Side-chain requirements of a nanobody against an IrrE N-terminal-like domain-containing protein

The target, an IrrE N-terminal-like domain-containing protein, has the sequence: MDNTKWELQFSTLSAWVEKKGYRVIVKNAVADCIVFQDKVIYINMNYTPENKFYTLLHECGHLLLENGKKVFLDEHPIYPSDILDGRIERSKAYKVCLLSEETNAWRKGWRLARRLELYVNKEKYHKSMVDSVWSYVEDITKK

The starting nanobody has the sequence: EVQLVESGGGVVQPGGSLRLSCVASRIDVSEDVMAWYRQTPGNQRDWLATITQSGDTFYADSVKGRFTVSRDNAKNTVYLQMNSLRPEDTALYYCRDVFDDYWGQGTLVTVSS

The two are predicted to dock like this:
Amino acid sequence: MDNTKWELQFSTLSAWVEKKGYRVIVKNAVADCIVFQDKVIYINMNYTPENKFYTLLHECGHLLLENGKKVFLDEHPIYPSDILDGRIERSKAYKVCLLSEETNAWRKGWRLARRLELYVNKEKYHKSMVDSVWSYVEDITKK
Amino acid sequence: EVQLVESGGGVVQPGGSLRLSCVASRIDVSEDVMAWYRQTPGNQRDWLATITQSGDTFYADSVKGRFTVSRDNAKNTVYLQMNSLRPEDTALYYCRDVFDDYWGQGTLVTVSS
Repeated sequence: MDNTKWELQFSTLSAWVEKKGYRVIVKNAVADCIVFQDKVIYINMNYTPENKFYTLLHECGHLLLENGKKVFLDEHPIYPSDILDGRIERSKAYKVCLLSEETNAWRKGWRLARRLELYVNKEKYHKSMVDSVWSYVEDITKK
Repeated sequence: EVQLVESGGGVVQPGGSLRLSCVASRIDVSEDVMAWYRQTPGNQRDWLATITQSGDTFYADSVKGRFTVSRDNAKNTVYLQMNSLRPEDTALYYCRDVFDDYWGQGTLVTVSS
């Protein structure tokens, strides 16, 4: 698949994102992330078209997880909102939850691509997921 | 292609029963939270019932005791059993995969004499 086809798929996915009320911003010198308060997804311009697409799928996975959590809590208000203690946020349990959430976001992204009938190279997507999640493992084990 | 297809709607008299089905393709209904909603013209979709991955169920007060959500993993299908139907239950009924944020097209239920 050539770069033009990857870019078309990125645009198709970006249209889906905009229907969810989010904007996609591709810029130099930005970390890939989703900012829920501003409803913005940032994608680093320097990736290949294929990797920009996989990164956007991953951030869409976070969008879906966050939206689903909000819907669930709104529909089940008897579940308490827990205020996270900063010490709890640095605990092993918190670090495991971060890794699980990252893995789930990649899984949601892959399922979204299938739903939208967008092409994904399974091996390359899996490698992108592994590299991304492994960088989290390295970061949380350093401090 | 991923689809949620609702069926089982129709016309029924007050006090009657219907069982709605939501058949999923290309996703596994047991892996996500599934829910039923309904909508009347000019209004927002109202949440009715939820079934979680573990099989826990939750209901809106307006339907508690009358409606039952269930799942058949072998058929990849979610059900809504609706008993003691009332005219105010007349609506378009939707199945939703909550965390994938995907909706079916709906099935119409009309309760009238």

The site is mostly helical. One part, from target Leu64 to His76, offers nonpolar and aromatic surface around Leu65, Gly68, Val71 and Phe72, followed by the acidic Glu75. The other is strongly basic, comprising Arg107, Lys108, Arg111, Arg114 and Arg115, with Lys20 also contributing. The nanobody meets the site with all three complementarity-determining regions (CDRs) and several framework residues.

All structures and effects on binding described here are computed, not measured. Each design is made from the running best, initially the starting nanobody, and compared with it. Mutations are always in the binder, and both chains are numbered sequentially rather than by an antibody scheme.

1. Thr50Ser, in CDR2, is predicted to be neutral. Threonine rests against target His76, whereas serine, lacking the methyl group, only grazes His76 and Glu75. That small nonpolar contact apparently contributes little, and the starting nanobody remains the running best.

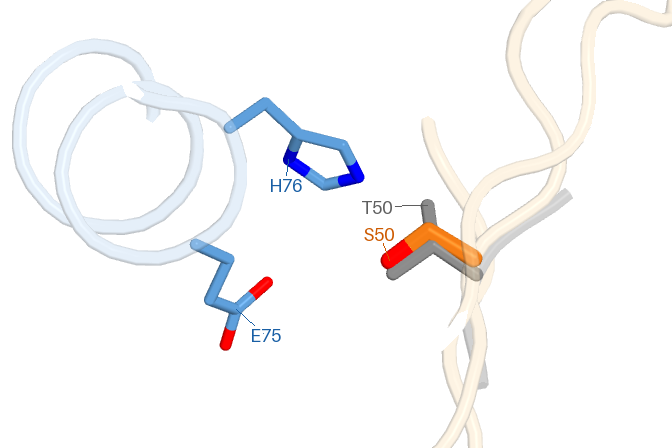
Thr50Ser beside target Glu75 and His76, with the old side chain in gray, the new one in orange and target residues in blue. In every panel, a dashed line is a polar contact in that particular model; only those that persist from model to model count as bonds in the text.

2. Phe58Leu, also in CDR2, is predicted to be severely damaging. The phenylalanine lies against target His76 and Tyr79, and with leucine the model cannot place the binder reliably. Leucine is still hydrophobic, so the flat ring's fit against these aromatic neighbours is probably what is missed.

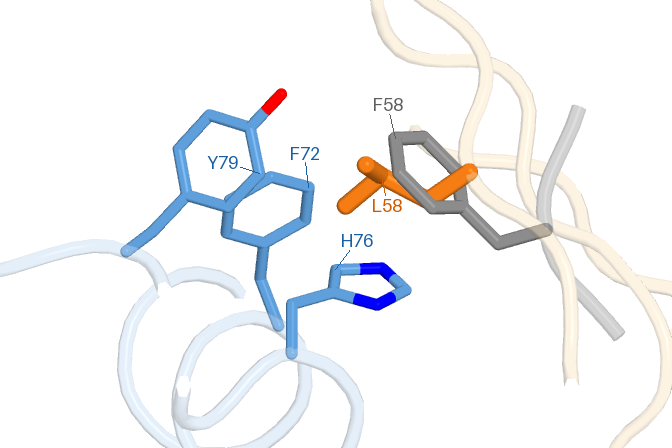
Phe58Leu with target Phe72, His76 and Tyr79.

3. The CDR3 mutation Val98Ser scores far below the running best. Valine covers target Gly68 and Val71, where the absence of a glycine side chain lets a nonpolar group approach the helix closely. The variant has no dependable pose, plausibly because serine is too small and polar to cover this patch.

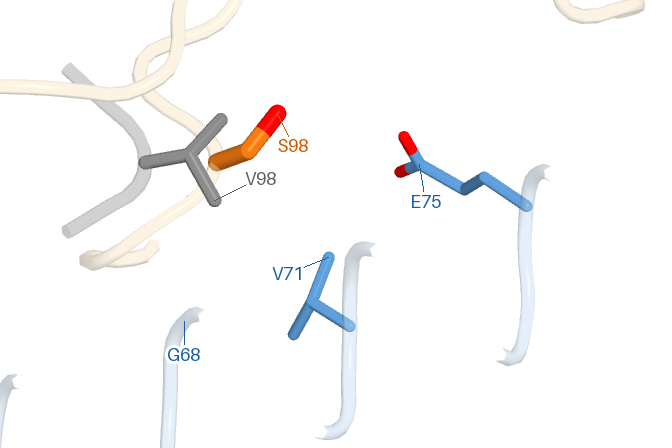
Val98Ser with target Gly68, Val71 and Glu75.

4. Asp32Ser in CDR1, combined with Val98Leu and Asp100Tyr in CDR3, is expected to reduce affinity sharply. Binder Asp32 forms a salt bridge with target Lys108, while Asp100 pairs with Lys108 and Arg111 and has a backbone hydrogen bond to Arg115. The design removes both charges and enlarges the side chain facing Gly68 and Val71. No credible complex emerges, and the blame cannot be divided among the mutations.

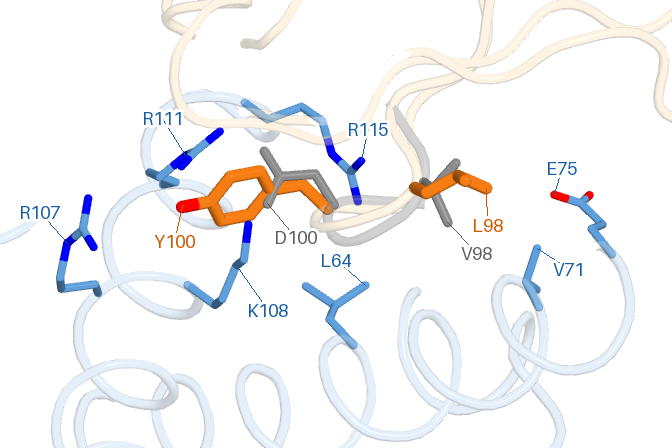
Asp100Tyr and Val98Leu, laid onto the earlier pose, with target Val71, Lys108, Arg111 and Arg115.

5. For Phe99Leu, in CDR3, the predicted effect is strongly deleterious. The ring spreads over target Leu65, Gly68 and Lys69, and the leucine variant cannot be docked with confidence. A broad, flat side chain seems to suit this stretch of helix better than a smaller, branched one.

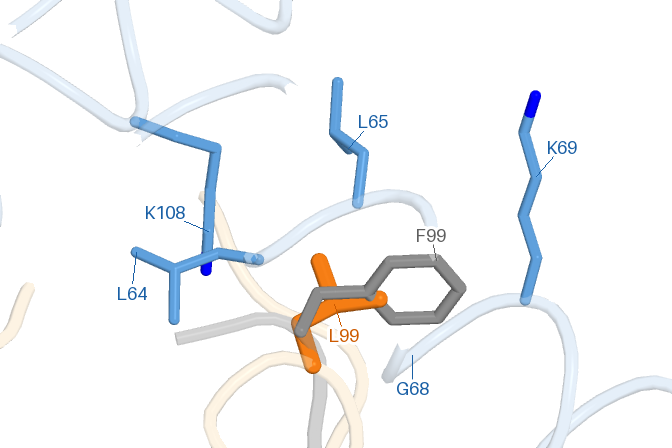
Phe99Leu with target Leu65, Gly68 and Lys69.

6. Together, Glu31Asp in CDR1, Thr50Ser in CDR2 and Asp97Ile in CDR3 are expected to enhance affinity greatly. Binder Glu31 had salt bridges to target Arg107 and Arg111, but the shorter aspartate only brushes Arg107. Ile97 likewise gives up a salt bridge to Arg111 for a glancing contact, while Ser50 now hydrogen-bonds to His76. Elsewhere, binder Val2 gains contact with target Arg114, and binder Val98 loses target Val71. These contacts do not readily explain the gain, though it shows that some salt bridges are dispensable in the model. Thr50Ser was neutral alone, but no variant isolates the other mutations. All three are carried forward in the new running best.

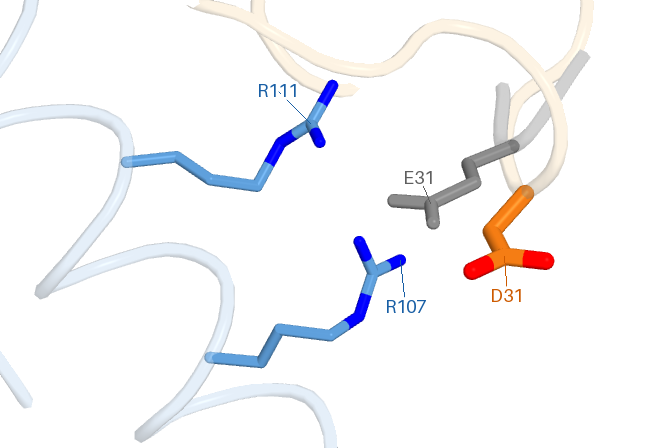
Glu31Asp with target Arg107 and Arg111.

7. Val33Tyr in CDR1, with Ile97Phe and Asp101Ser in CDR3, scores far below the running best. Previously, binder Val33 lies against target Phe72, Ile97 is at the edge of Arg111, and Asp101 pairs with Lys20. The variant's position is unresolved. Crowding by the added rings, loss of the charge pair, or both could be responsible.

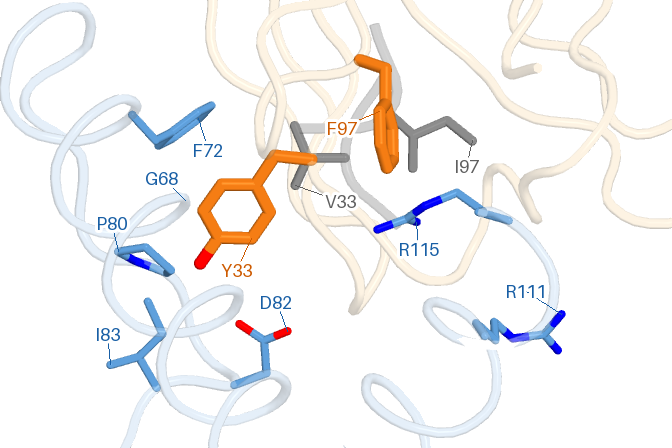
Val33Tyr and Ile97Phe amid target residues including Gly68, Phe72, Arg111 and Arg115.

8. Arg26Glu and Asp32Gln in CDR1, plus Asp100Leu, are predicted to be highly damaging. In the running best, binder Arg26 has a backbone hydrogen bond to target Arg114, and the aspartates engage Lys108, with Asp100 also reaching Arg111. Neither glutamine nor leucine can form a salt bridge, and no reliable pose is found. Adding an acid at position 26 does not rescue the design, although its own effect is unknown.

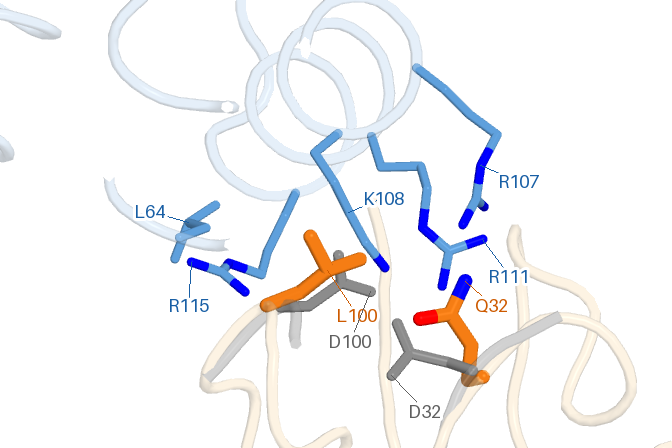
Asp100Leu and Asp32Gln, laid onto the earlier pose, with target Arg107, Lys108, Arg111 and Arg115.

9. Combining Asp28Ile in CDR1 with the reversion Ser50Thr and with Asp100Tyr is expected to reduce affinity markedly. The mutations touch a backbone hydrogen bond from position 28 to target Arg111, the serine's bond to His76, and the salt bridges of Asp100. The model settles on no trustworthy arrangement. Since threonine and serine were interchangeable earlier, the lost acids are the likelier cause.

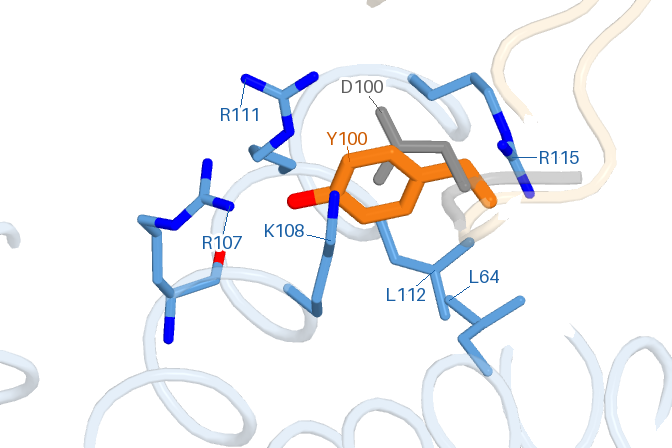
Asp100Tyr, laid onto the earlier pose, with target Lys108, Arg111 and Arg115.

10. On its own, Asp32Val is predicted to be strongly deleterious. Valine cannot maintain the salt bridge to target Lys108, and the binder is no longer placed with confidence. This isolated change suggests that the basic surface needs a carboxylate here, consistent with the multiple mutants carrying serine or glutamine.

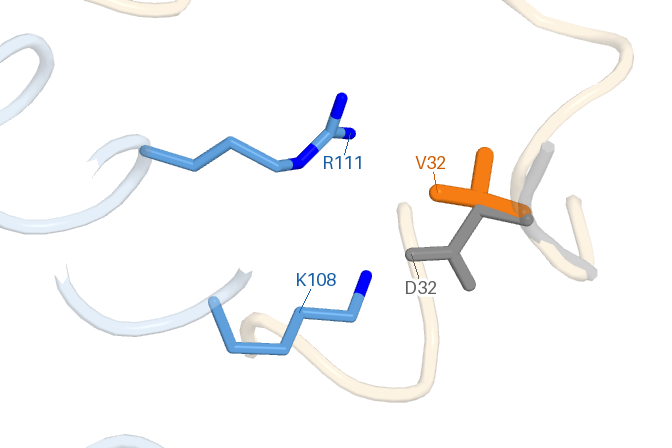
Asp32Val, laid onto the earlier pose, with target Lys108 and Arg111.

11. The single mutation Asp100Trp scores far below the running best. A compact acid paired with target Lys108 and Arg111 gives way to a large, neutral ring system, and no convincing pose remains. Aromatic rings can interact favourably with cations, but that evidently does not compensate here. Lost charge and added bulk may both matter, as they may for tyrosine and leucine at this position.

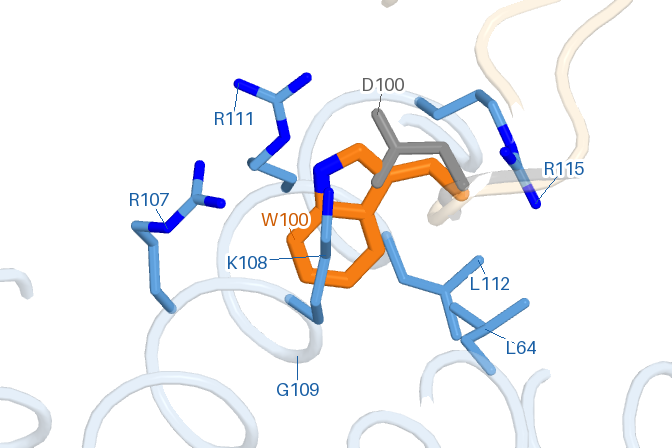
Asp100Trp, laid onto the earlier pose, with target Leu64, Lys108, Arg111 and Arg115.

12. A set of CDR1 mutations, Asp28Thr, Asp31Glu and Asp32Asn, is predicted to be severely damaging. Beforehand, these positions make a backbone hydrogen bond to target Arg111, a slight contact with Arg107 and a salt bridge to Lys108, respectively. The variant yields no dependable complex. Asparagine keeps the shape of aspartate without its charge, so the result fits a need for charge at position 32, though the accompanying mutations prevent a firm conclusion.

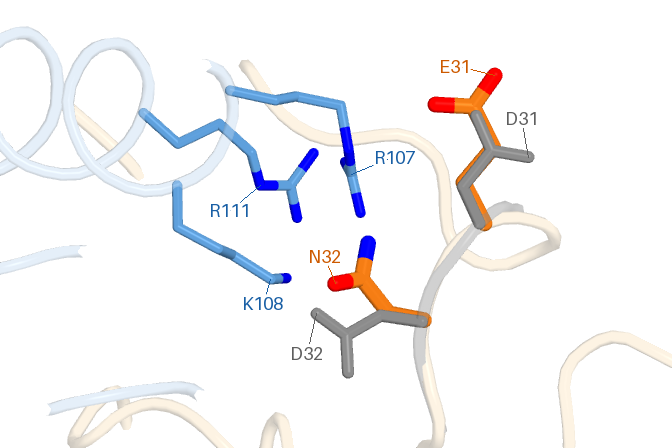
Asp31Glu and Asp32Asn, laid onto the earlier pose, with target Arg107, Lys108 and Arg111.

13. With Asp31Glu, Val33Ile and Asp100Tyr, affinity is expected to fall steeply. The first two are conservative changes beside target Arg107 and Phe72, whereas the third removes the salt bridges to Lys108 and Arg111. The binder cannot be positioned reliably. In light of design 11, losing Asp100 may be enough to explain this, so little is learned about isoleucine at position 33.

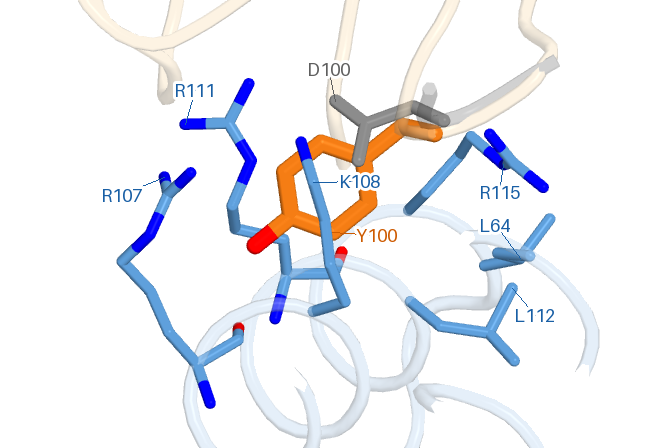
Asp100Tyr, laid onto the earlier pose, among target Arg107, Lys108, Arg111 and Arg115.

14. Phe99Leu, now made in the background of design 6, scores far below the running best. As in design 5, replacing the ring that covers target Leu65, Gly68 and Lys69 leaves the pose uncertain. The predicted preference for phenylalanine thus holds in both backgrounds.

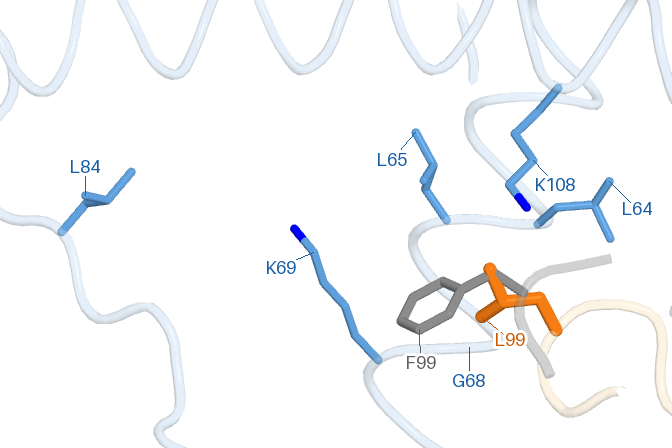
Phe99Leu among target Leu64, Leu65, Gly68 and Lys69.

15. Arg26Asn, together with Asp101Leu and Tyr102Arg in CDR3, is predicted to be highly deleterious. The original residues provide a backbone hydrogen bond to target Arg114, a salt bridge to Lys20 and contact with Arg115, in that order. No credible pose is obtained. Removing an acid and placing an arginine beside target Arg115 both seem poorly suited to a basic surface, but neither change is tested alone.

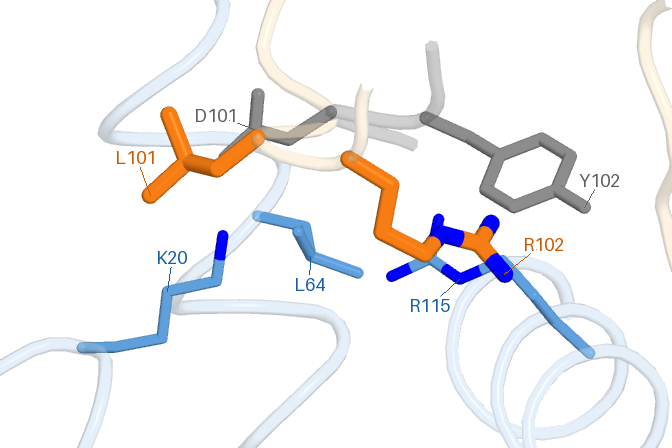
Asp101Leu and Tyr102Arg, laid onto the earlier pose, with target Lys20, Leu64 and Arg115.

16. Tyr102Leu, in CDR3, is predicted to be advantageous. Leucine lies against target Arg115 as tyrosine did, so this contact needs neither the ring nor its hydroxyl. Elsewhere, binder Asp32 gains a salt bridge to target Arg107, and binder Val98 settles against target Gly68 and Val71. The smaller side chain may let the loops seat more closely. The mutation is retained, and this design becomes the running best.

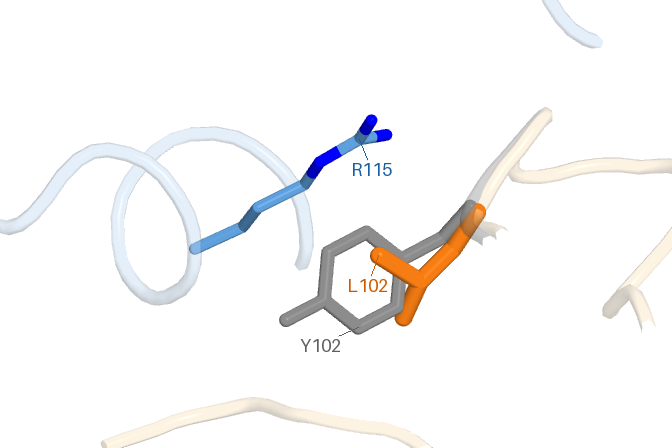
Tyr102Leu beside target Arg115.

17. Ser50Asn, Phe58Leu and Asp100Leu in combination score far below the running best. In that complex, binder Ser50 only skims target Glu75 and His76, Phe58 rests on Phe72 and His76, and Asp100 retains its salt bridges. The variant has no reliable placement. Replacing either Phe58 or Asp100 alone was already predicted to be very damaging, so the asparagine cannot be judged.

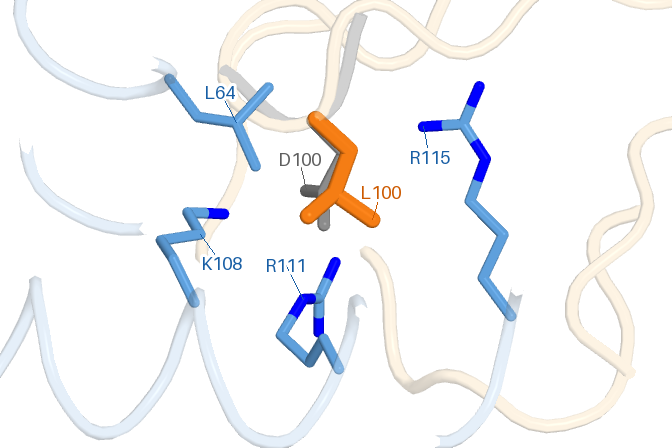
Asp100Leu, laid onto the earlier pose, with target Leu64, Lys108, Arg111 and Arg115.

18. Ser50Met is expected to reduce affinity. Methionine makes fuller contact than serine, reaching target Phe72 and His76, but binder Tyr37 loses its hydrogen bond to target Glu75 and binder Asp32 its salt bridge to Arg107. The longer side chain may shift the binder enough to cost more than the added contact supplies. Serine is kept.

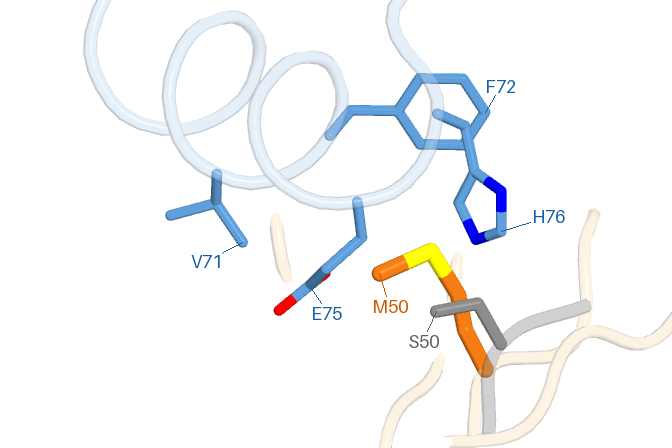
Ser50Met with target Val71, Phe72, Glu75 and His76.

The best design overall is design 16, which carries Glu31Asp, Thr50Ser, Asp97Ile and Tyr102Leu. It scores far above the starting nanobody, and its predicted interface is of moderate confidence.

Its sequence is: EVQLVESGGGVVQPGGSLRLSCVASRIDVSDDVMAWYRQTPGNQRDWLASITQSGDTFYADSVKGRFTVSRDNAKNTVYLQMNSLRPEDTALYYCRIVFDDLWGQGTLVTVSS

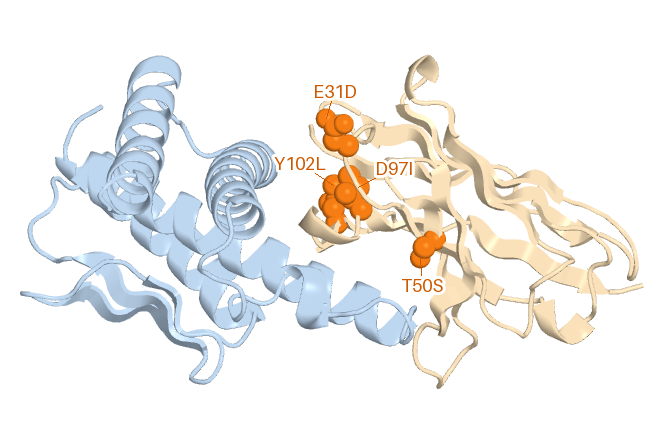
The final complex, with the target in pale blue, the binder in pale orange and side chains that differ from the start as orange spheres.

Against the target's basic surface, the predictions favour aspartates at binder positions 32 and 100, which between them engage Arg107, Lys108 and Arg111. Binder Asp101, paired with target Lys20, also seems worth keeping, although it was changed only alongside other residues. Not every acid is needed, since the best design gives up the salt bridges at positions 31 and 97. At position 102, leucine is preferred to tyrosine against target Arg115.

On the more nonpolar part of the site, the predictions favour phenylalanine at position 99 over target Leu65, Gly68 and Lys69, valine at 98 against Gly68 and Val71, and phenylalanine at 58 against Phe72 and His76. Position 50 suits a small residue such as serine or threonine, with framework Tyr37 and Trp47 hydrogen-bonding to target Glu75 in the final model. The changes they advise against are neutralising Asp32 or Asp100, trading either phenylalanine for leucine, making position 98 small and polar, and placing a long side chain at position 50.